Designing an antibody Fv against MraZ

The target is MraZ, a bacterial transcriptional regulator. Its site combines helices and neighbouring loops, with nonpolar side chains lying among acidic and basic ones.

The target sequence is: MFRASSFHTIDPKGRIIVPARFRDDIRAGGADGVMVSILDKALYAYTFNEWQAIEKKILSAKSEPMRRFKRFFLGNACECLCDKQGRILIPPSIRAYAGLEKEIVLVGMLDHFEIWSREQWDRENNLMEEELEKKEVREAIASLGL

The starting Fv is: VH: QVQLKESGPGLVAPSQSLSITCTVSGFSLDDYNVNWVRQPPGKGLEWLGMIFFDGSTLYNSALKSRLSISKDNSKSQVFLKMNSLHTDDTARYYCARTKSNYMNYWGQGTTLTVSS VL: DIQMTQSPASLSASVGETVTITCRASGNIKKDLAWYQQKQGKSPQLLVYYATSLADGVPSRFSGSGSGTQYSLKINSLQPEDFGSYYCQHIYLLPYTFGGGTKLEIK

Here is the predicted structure of the unmutated complex.
């Protein structure tokens, strides 16, 4: 499971070093690589086994919003294999979507990890602080025992 | 202080090729992305493409077959090249530095006229 | 491609008035929207990024709003230096298209 966040940079060739702990989880998930797609102004990275589970769920979706989501999420997906140094290459088009610059954050989300620009990550944290002022949000959090 | 300045040939015949140079100062091309935008006379803005700090490029798909963006970091220069020029490529051409894809510093632009 | 429909195409107003320019996207752009100002004969200048954030040095009489497909730029208490052209642009999915522009003229 992918846990905790860490700060990284994209190198001059467009590569990101995957933390050794994440790489262990990636390999356990079927291969030494991830499927990466776009969502919420970030990159979502899944192990190959987890990606297959997502494909099965999406295949059953028939509503018009879910068909549009399927096209968006699967159509922008790419396979990013780790090299010998544990680096993955992020294609320019999906880097542009997430606004990735030199400074990035890798965020463990248990069953996947996310890649955020440092600036977008800070913005999302500020927005979440605002959302925590809403009663319905606090009620949902309380239902988890937090 | 961040500055960008475009320079180009001014006048070019149809079917020929264009090269416009964006010379930058006050920042390193190793750290920032640069975009190209054009504006035909009396008309609006059109995004042409971008070059990432790592040299990767993305183009407007409508123009992709004719465009090439490159750079020389040691000279602080970004290059826009366009082949097979038409008269409707007549425009003012801008380079711009971005932050998170927002163009926060623009050059003054250079005018290209495509005419026989 | 996501198209940006900007309105009005032109607008006449007096100094001191408040005006609103709108921009509609053909699809949800998730607030990845910029507003630029272009004065006659000059290059564009960034006014607003991420739909609502003012760029450095932009007067507080400018404000951006919106989400989804609908966005607005509001200019309170127009000043003489505010007349010119205004463009929206999305940076959500390639290509990063601009709106057709709004020419703001003195009445």
């Amino acid at each position: 499971m992918f846990r905790a966040s860490s700060f990284h940079t994209i190198d001059p060739k467009g590569r990101i070093i995957v933390p050794a702990r994440f790489r262990d989880d990636i390999r356990a998930g079927g291969a030494d690589g991830v499927m990466v797609s776009i969502l919420d102004k970030a990159l979502y990275a899944y192990t190959f086994n987890e990606w297959q589970a997502i494909e099965k769920k999406i295949l059953s979706a028939k509503s018009e919003p879910m068909r549009r989501f399927k096209r968006f999420f699967l159509g922008n997906a790419c396979e990013c294999l780790c090299d010998k140094q544990g680096r993955i290459l992020i294609p320019p088009s999906i880097r542009a979507y997430a606004g990735l610059e030199k400074e990035i954050v890798l965020v463990g989300m248990l069953d996947h990890f996310e890649i955020w620009s440092r600036e977008q990550w800070d913005r999302e944290n500020n927005l979440m602080e605002e959302e925590l002022e809403k009663k319905e949000v606090r009620e949902a959090i309380a239902s988890l025992g937090l | 202080q961040v500055q960008l300045k475009e320079s180009g040939p001014g006048l070019v015949a149809p079917s020929q090729s264009l090269s416009i140079t964006c010379t930058v100062s006050g920042f390193s091309l190793d750290d920032y992305n640069v975009n190209w935008v054009r504006q035909p006379p009396g008309k609006g803005l059109e995004w042409l493409g971008m070059i990432f700090f790592d040299g990767s490029t993305l183009y407007n798909s409508a123009l992709k077959s004719r465009l090439s963006i490159s750079k020389d970091n040691s000279k602080s220069q970004v290059f826009l090249k366009m082949n097979s020029l038409h008269t409707d490529d007549t425009a003012r051409y801008y380079c711009a530095r971005t932050k998170s894809n927002y163009m926060n510093y623009w050059g003054q632009g250079t005018t290209l006229t495509v005419s026989s | 491609d996501i198209q940006m429909t900007q309105s009005p195409a032109s607008l006449s107003a007096s100094v001191g008035e408040t005006v609103t320019i709108t921009c509609r996207a053909s699809g949800n752009i998730k607030k990845d929207l910029a507003w630029y100002q272009q004065k006659q004969g000059k290059s564009p200048q960034l006014l607003v990024y991420y739909a609502t954030s003012l760029a450095d040095g932009v007067p507080s009489r400018f404000s951006g709003s919106g989400s989804g497909t609908q966005y607005s730029l509001k200019i309170n208490s127009l000043q003489p230096e505010d007349f010119g052209s205004y463009y929206c642009q999305h940076i959500y999915l390639l290509p990063y298209t601009f709106g057709g522009g709004t020419k703001l003229e003195i009445k």

All structures and binding outcomes here are computed rather than measured. Numbering runs sequentially along each chain and follows no antibody scheme.

At the start, heavy-chain CDR-H2 lies against the target helix carrying P92, R95 and A96, while CDR-H3 reaches target E101 and E119. The light-chain loops rest on target K41, F72, Y97 and R123. Each mutant is made from the working design, the best so far, and compared with it.

Following heavy-chain D31W, predicted affinity decreases relative to the starting Fv. This CDR-H1 aspartate forms a salt bridge with target K102. Tryptophan removes the charge and adds bulk, either of which could be costly, but the mutant cannot be placed reliably, so its contacts are unknown.

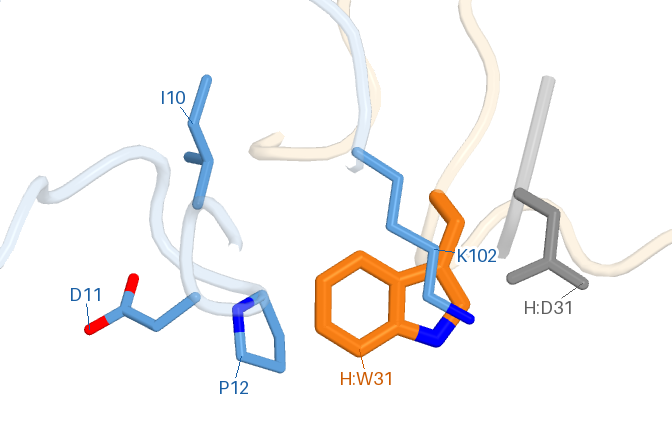
Heavy-chain D31W near target I10, D11, P12 and K102, with the old side chain in gray, the new one in orange and target residues in blue. Dashes in these pictures mark polar contacts in a single prediction; the discussion ignores those that don't recur across predictions.

Heavy-chain Y102R is predicted to make the Fv far superior to the working design. The tyrosine, in CDR-H3, has no consistent target partner, whereas arginine forms a salt bridge with target E119. Heavy-chain K99 also gains a salt bridge to target E101, and light-chain Y50 gains hydrogen bonds to target E119 and Q120. A long, positive side chain seems to suit this acidic patch and help its neighbours settle. The change is carried forward.

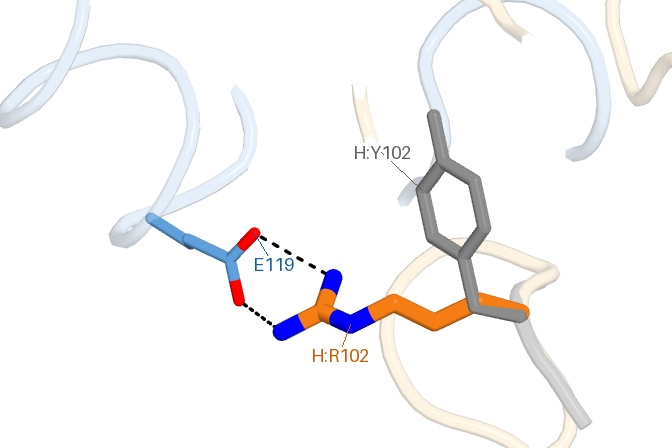
Heavy-chain Y102R beside target E119.

Modelling places the mutant with heavy-chain F52T and R102K far below the working design. Beforehand, F52 in CDR-H2 covers target P92, R95 and A96, and R102 pairs with target E119; afterwards there is no dependable picture of the complex. Threonine offers much less nonpolar surface, and lysine keeps the charge without arginine's broad hydrogen-bonding group. Either or both could be responsible.

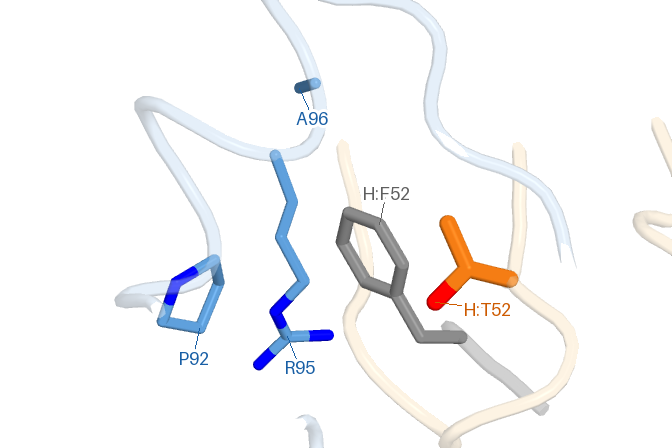
Heavy-chain F52T with target P92, R95 and A96.

With heavy-chain S56T, modelled binding appears diminished. At this CDR-H2 position, serine and threonine both touch target P92 and hydrogen-bond to target R95, so the contacts do not explain the loss. The extra methyl group may be awkward to accommodate.

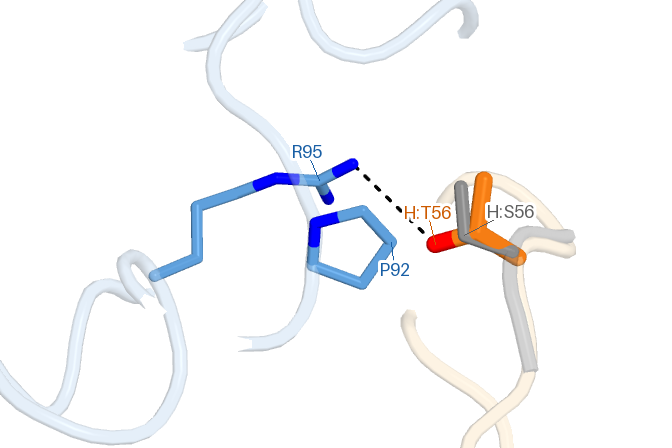
Heavy-chain S56T beside target P92 and R95.

After light-chain Y50F, predicted binding remains comparable. The CDR-L2 tyrosine lies against target E119, Q120 and R123 and hydrogen-bonds to E119 and Q120. Phenylalanine, lacking the hydroxyl, keeps only the R123 contact, and heavy-chain K99 loses its salt bridge to target E101. These polar interactions may bring little net benefit, perhaps because water can replace them. The working design keeps tyrosine.

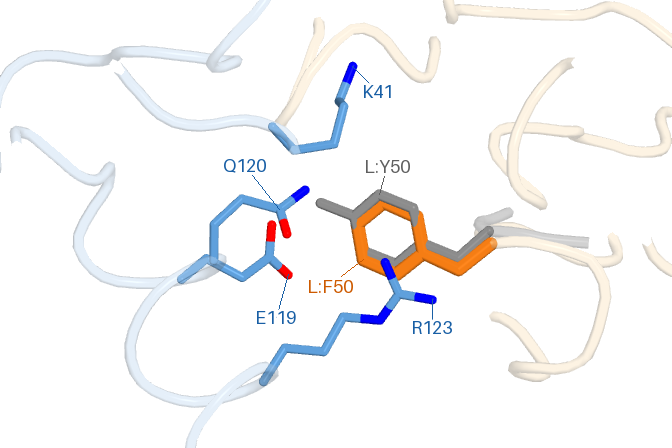
Light-chain Y50F with target K41, E119, Q120 and R123.

Computed affinity increases following heavy-chain F52M. Methionine still lies against target P92 and R95 but gives up the ring's contact with target A96, and heavy-chain D54 loses a hydrogen bond to the backbone of target G14. Those losses do not account for a gain, though a flexible nonpolar side chain may fit the helix with less strain. M52 joins the working design.

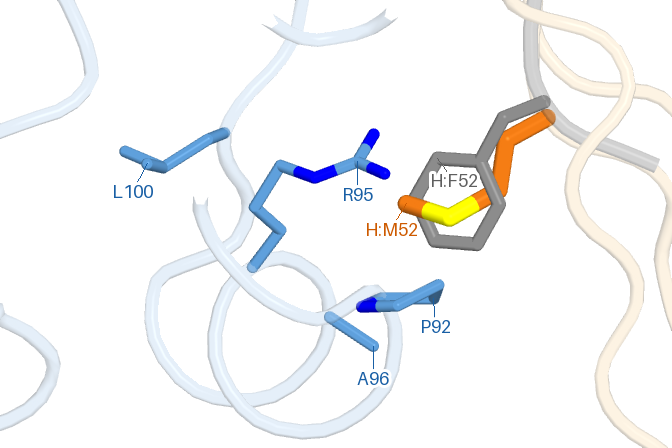
Heavy-chain F52M with target P92, R95, A96 and L100.

Together, heavy-chain N33I and M52Y are expected to make a far poorer binder than the working design. Position 33, in CDR-H1, only grazes target L100 as either residue. Tyrosine at 52 keeps target R95 but loses P92, while light-chain Y96 gains a hydrogen bond to the backbone of target A96. A rigid ring with a polar tip may fit badly here, but its effect cannot be separated from that of the isoleucine.

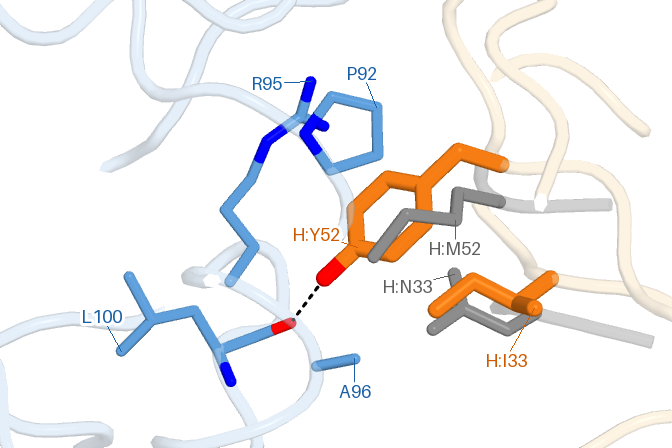
Heavy-chain M52Y and N33I with target P92, R95, A96 and L100.

The prediction for light-chain Y96N puts it far below the working design. This CDR-L3 tyrosine just brushes target A96, and asparagine makes no lasting contact, although light-chain D32 gains a salt bridge to target R123. So little lost contact hardly explains so large a drop. This position usually lies where the variable domains meet, so the ring may support the surrounding loops.

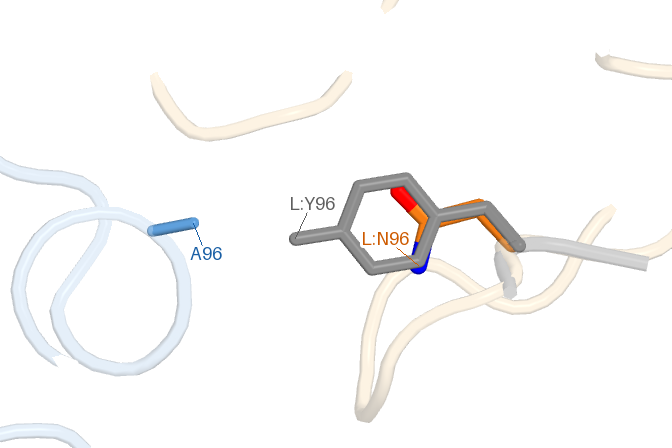
Light-chain Y96N near target A96.

In the presence of heavy-chain K99V, predicted binding appears weaker. In the working design's model, this CDR-H3 lysine lies against target E119 and forms a salt bridge with it. Valine preserves the packing but cannot pair with the carboxylate, which suggests that the charge matters on this acidic surface.

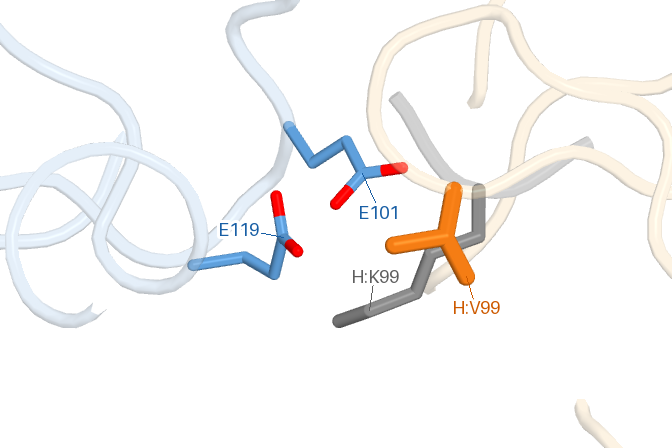
Heavy-chain K99V with target E101 and E119.

After light-chain K30N and K31D, modelled binding improves. Neither CDR-L1 lysine engages the target consistently. In the mutant, N30 makes a backbone hydrogen bond with target K41 and D31 lightly touches the same lysine, while light-chain D32 stops packing against it. Making the loop less positive plausibly eases its approach to K41, though neither change can be credited alone. Both are carried forward.

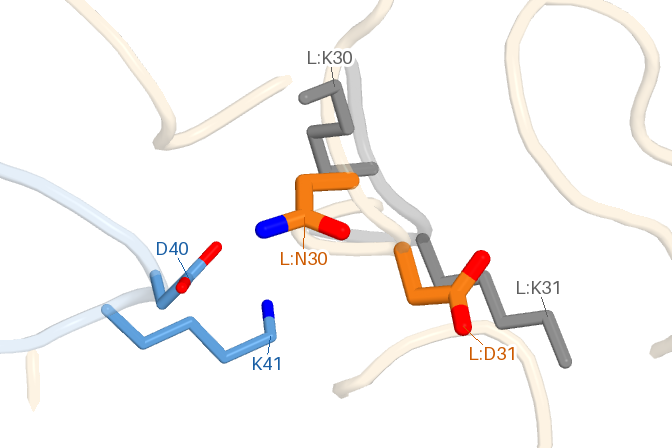
Light-chain K30N and K31D beside target D40 and K41.

Expected affinity falls with heavy-chain L58I. The CDR-H2 leucine spans target P92 and S93, whereas isoleucine reaches only P92. Heavy-chain F53 also loses contact with target K102, although heavy-chain S100 gains a hydrogen bond to target E101. The isomers have the same volume, so branching closer to the backbone probably fits this surface less well.

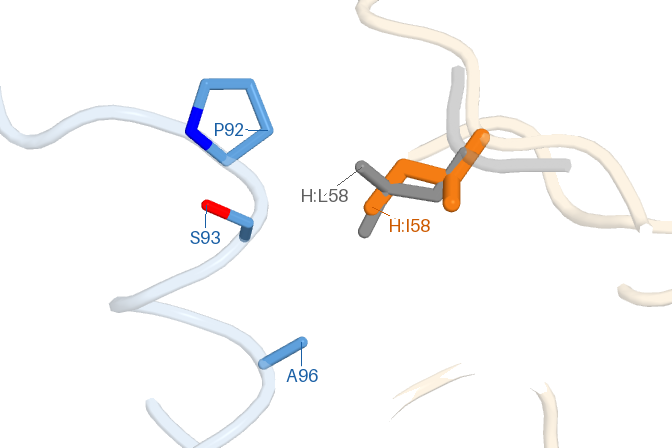
Heavy-chain L58I with target P92, S93 and A96.

Light-chain Y96D is predicted to leave the Fv far inferior to the working design. The glancing contact with target A96 disappears, as does that of heavy-chain F53 with target K102. New packing appears between heavy-chain D54 and target P12, light-chain D32 and target K41, and light-chain Y92 and target F72, without making up the loss. Asparagine and aspartate both fare badly here, which points to the missing ring more than to the charge.

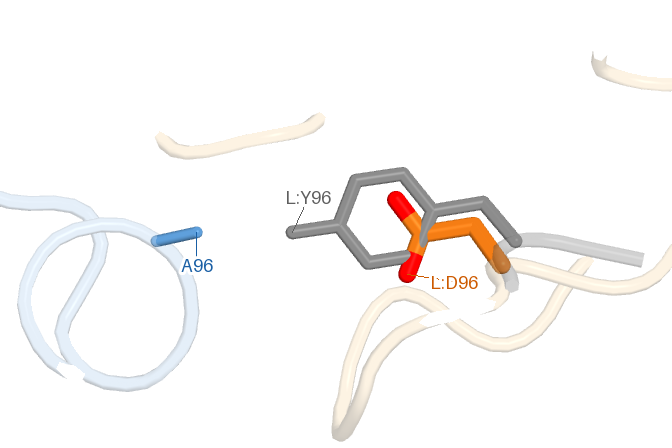
Light-chain Y96D near target A96.

Calculation ranks heavy-chain R102N combined with light-chain N30K far below the working design. Neither new residue holds a target contact, so R102's salt bridge to target E119 and N30's hydrogen bond to target K41 are gone. Light-chain D32 packs against K41 again, but heavy-chain K99 loses its salt bridge to target E101, and light-chain Y50 its hydrogen bond to target E119. This undoes much of what arrived with the arginine, though the restored lysine may share the blame.

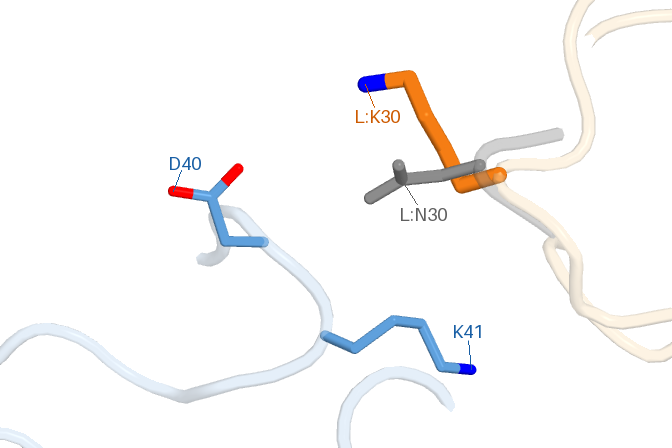
Light-chain N30K beside target D40 and K41.

With heavy-chain S56M, computed binding appears reduced. Serine and methionine both rest on target P92, so the contacts offer no explanation. Since threonine also loses ground, this position may simply prefer a small side chain.

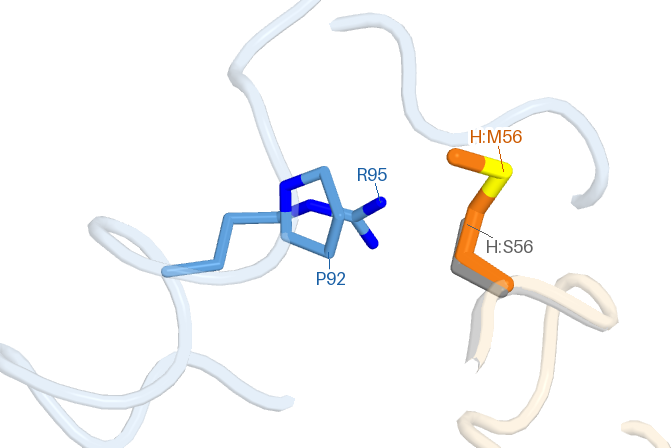
Heavy-chain S56M beside target P92 and R95.

The best design overall carries heavy-chain F52M and Y102R with light-chain K30N and K31D. It is predicted to bind far better than the starting Fv, and its interface is modelled with confidence.

Its sequence is: VH: QVQLKESGPGLVAPSQSLSITCTVSGFSLDDYNVNWVRQPPGKGLEWLGMIMFDGSTLYNSALKSRLSISKDNSKSQVFLKMNSLHTDDTARYYCARTKSNRMNYWGQGTTLTVSS VL: DIQMTQSPASLSASVGETVTITCRASGNINDDLAWYQQKQGKSPQLLVYYATSLADGVPSRFSGSGSGTQYSLKINSLQPEDFGSYYCQHIYLLPYTFGGGTKLEIK

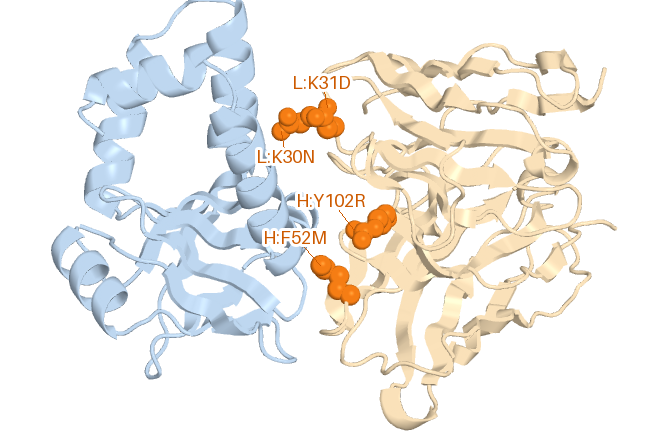
The whole final complex, with the target in pale blue, the Fv in pale orange and the side chains that differ from the start as orange spheres.

Against MraZ, the predictions most clearly favor positive charge in CDR-H3 facing target E101 and E119, supplied by heavy-chain R102 and K99. Near target lysines the preference appears to reverse: heavy-chain D31 suits target K102, and light-chain N30 and D31 together are preferred to lysines beside target K41, which pairs with light-chain D32 in the final model.

Along the target helix around P92, they favor closely fitted heavy-chain residues: flexible, nonpolar methionine at 52, small serine at 56 and leucine at 58. Heavy-chain F53, D54, S100 and N101 and light-chain Y92 and L93 also carry the interface, but are untested. Light-chain position 50 accepts tyrosine or phenylalanine. The predictions argue against removing the CDR-H3 positive charges, enlarging heavy-chain S56, shifting the branch of heavy-chain L58, or replacing light-chain Y96 with a small polar residue, however little that ring touches the target.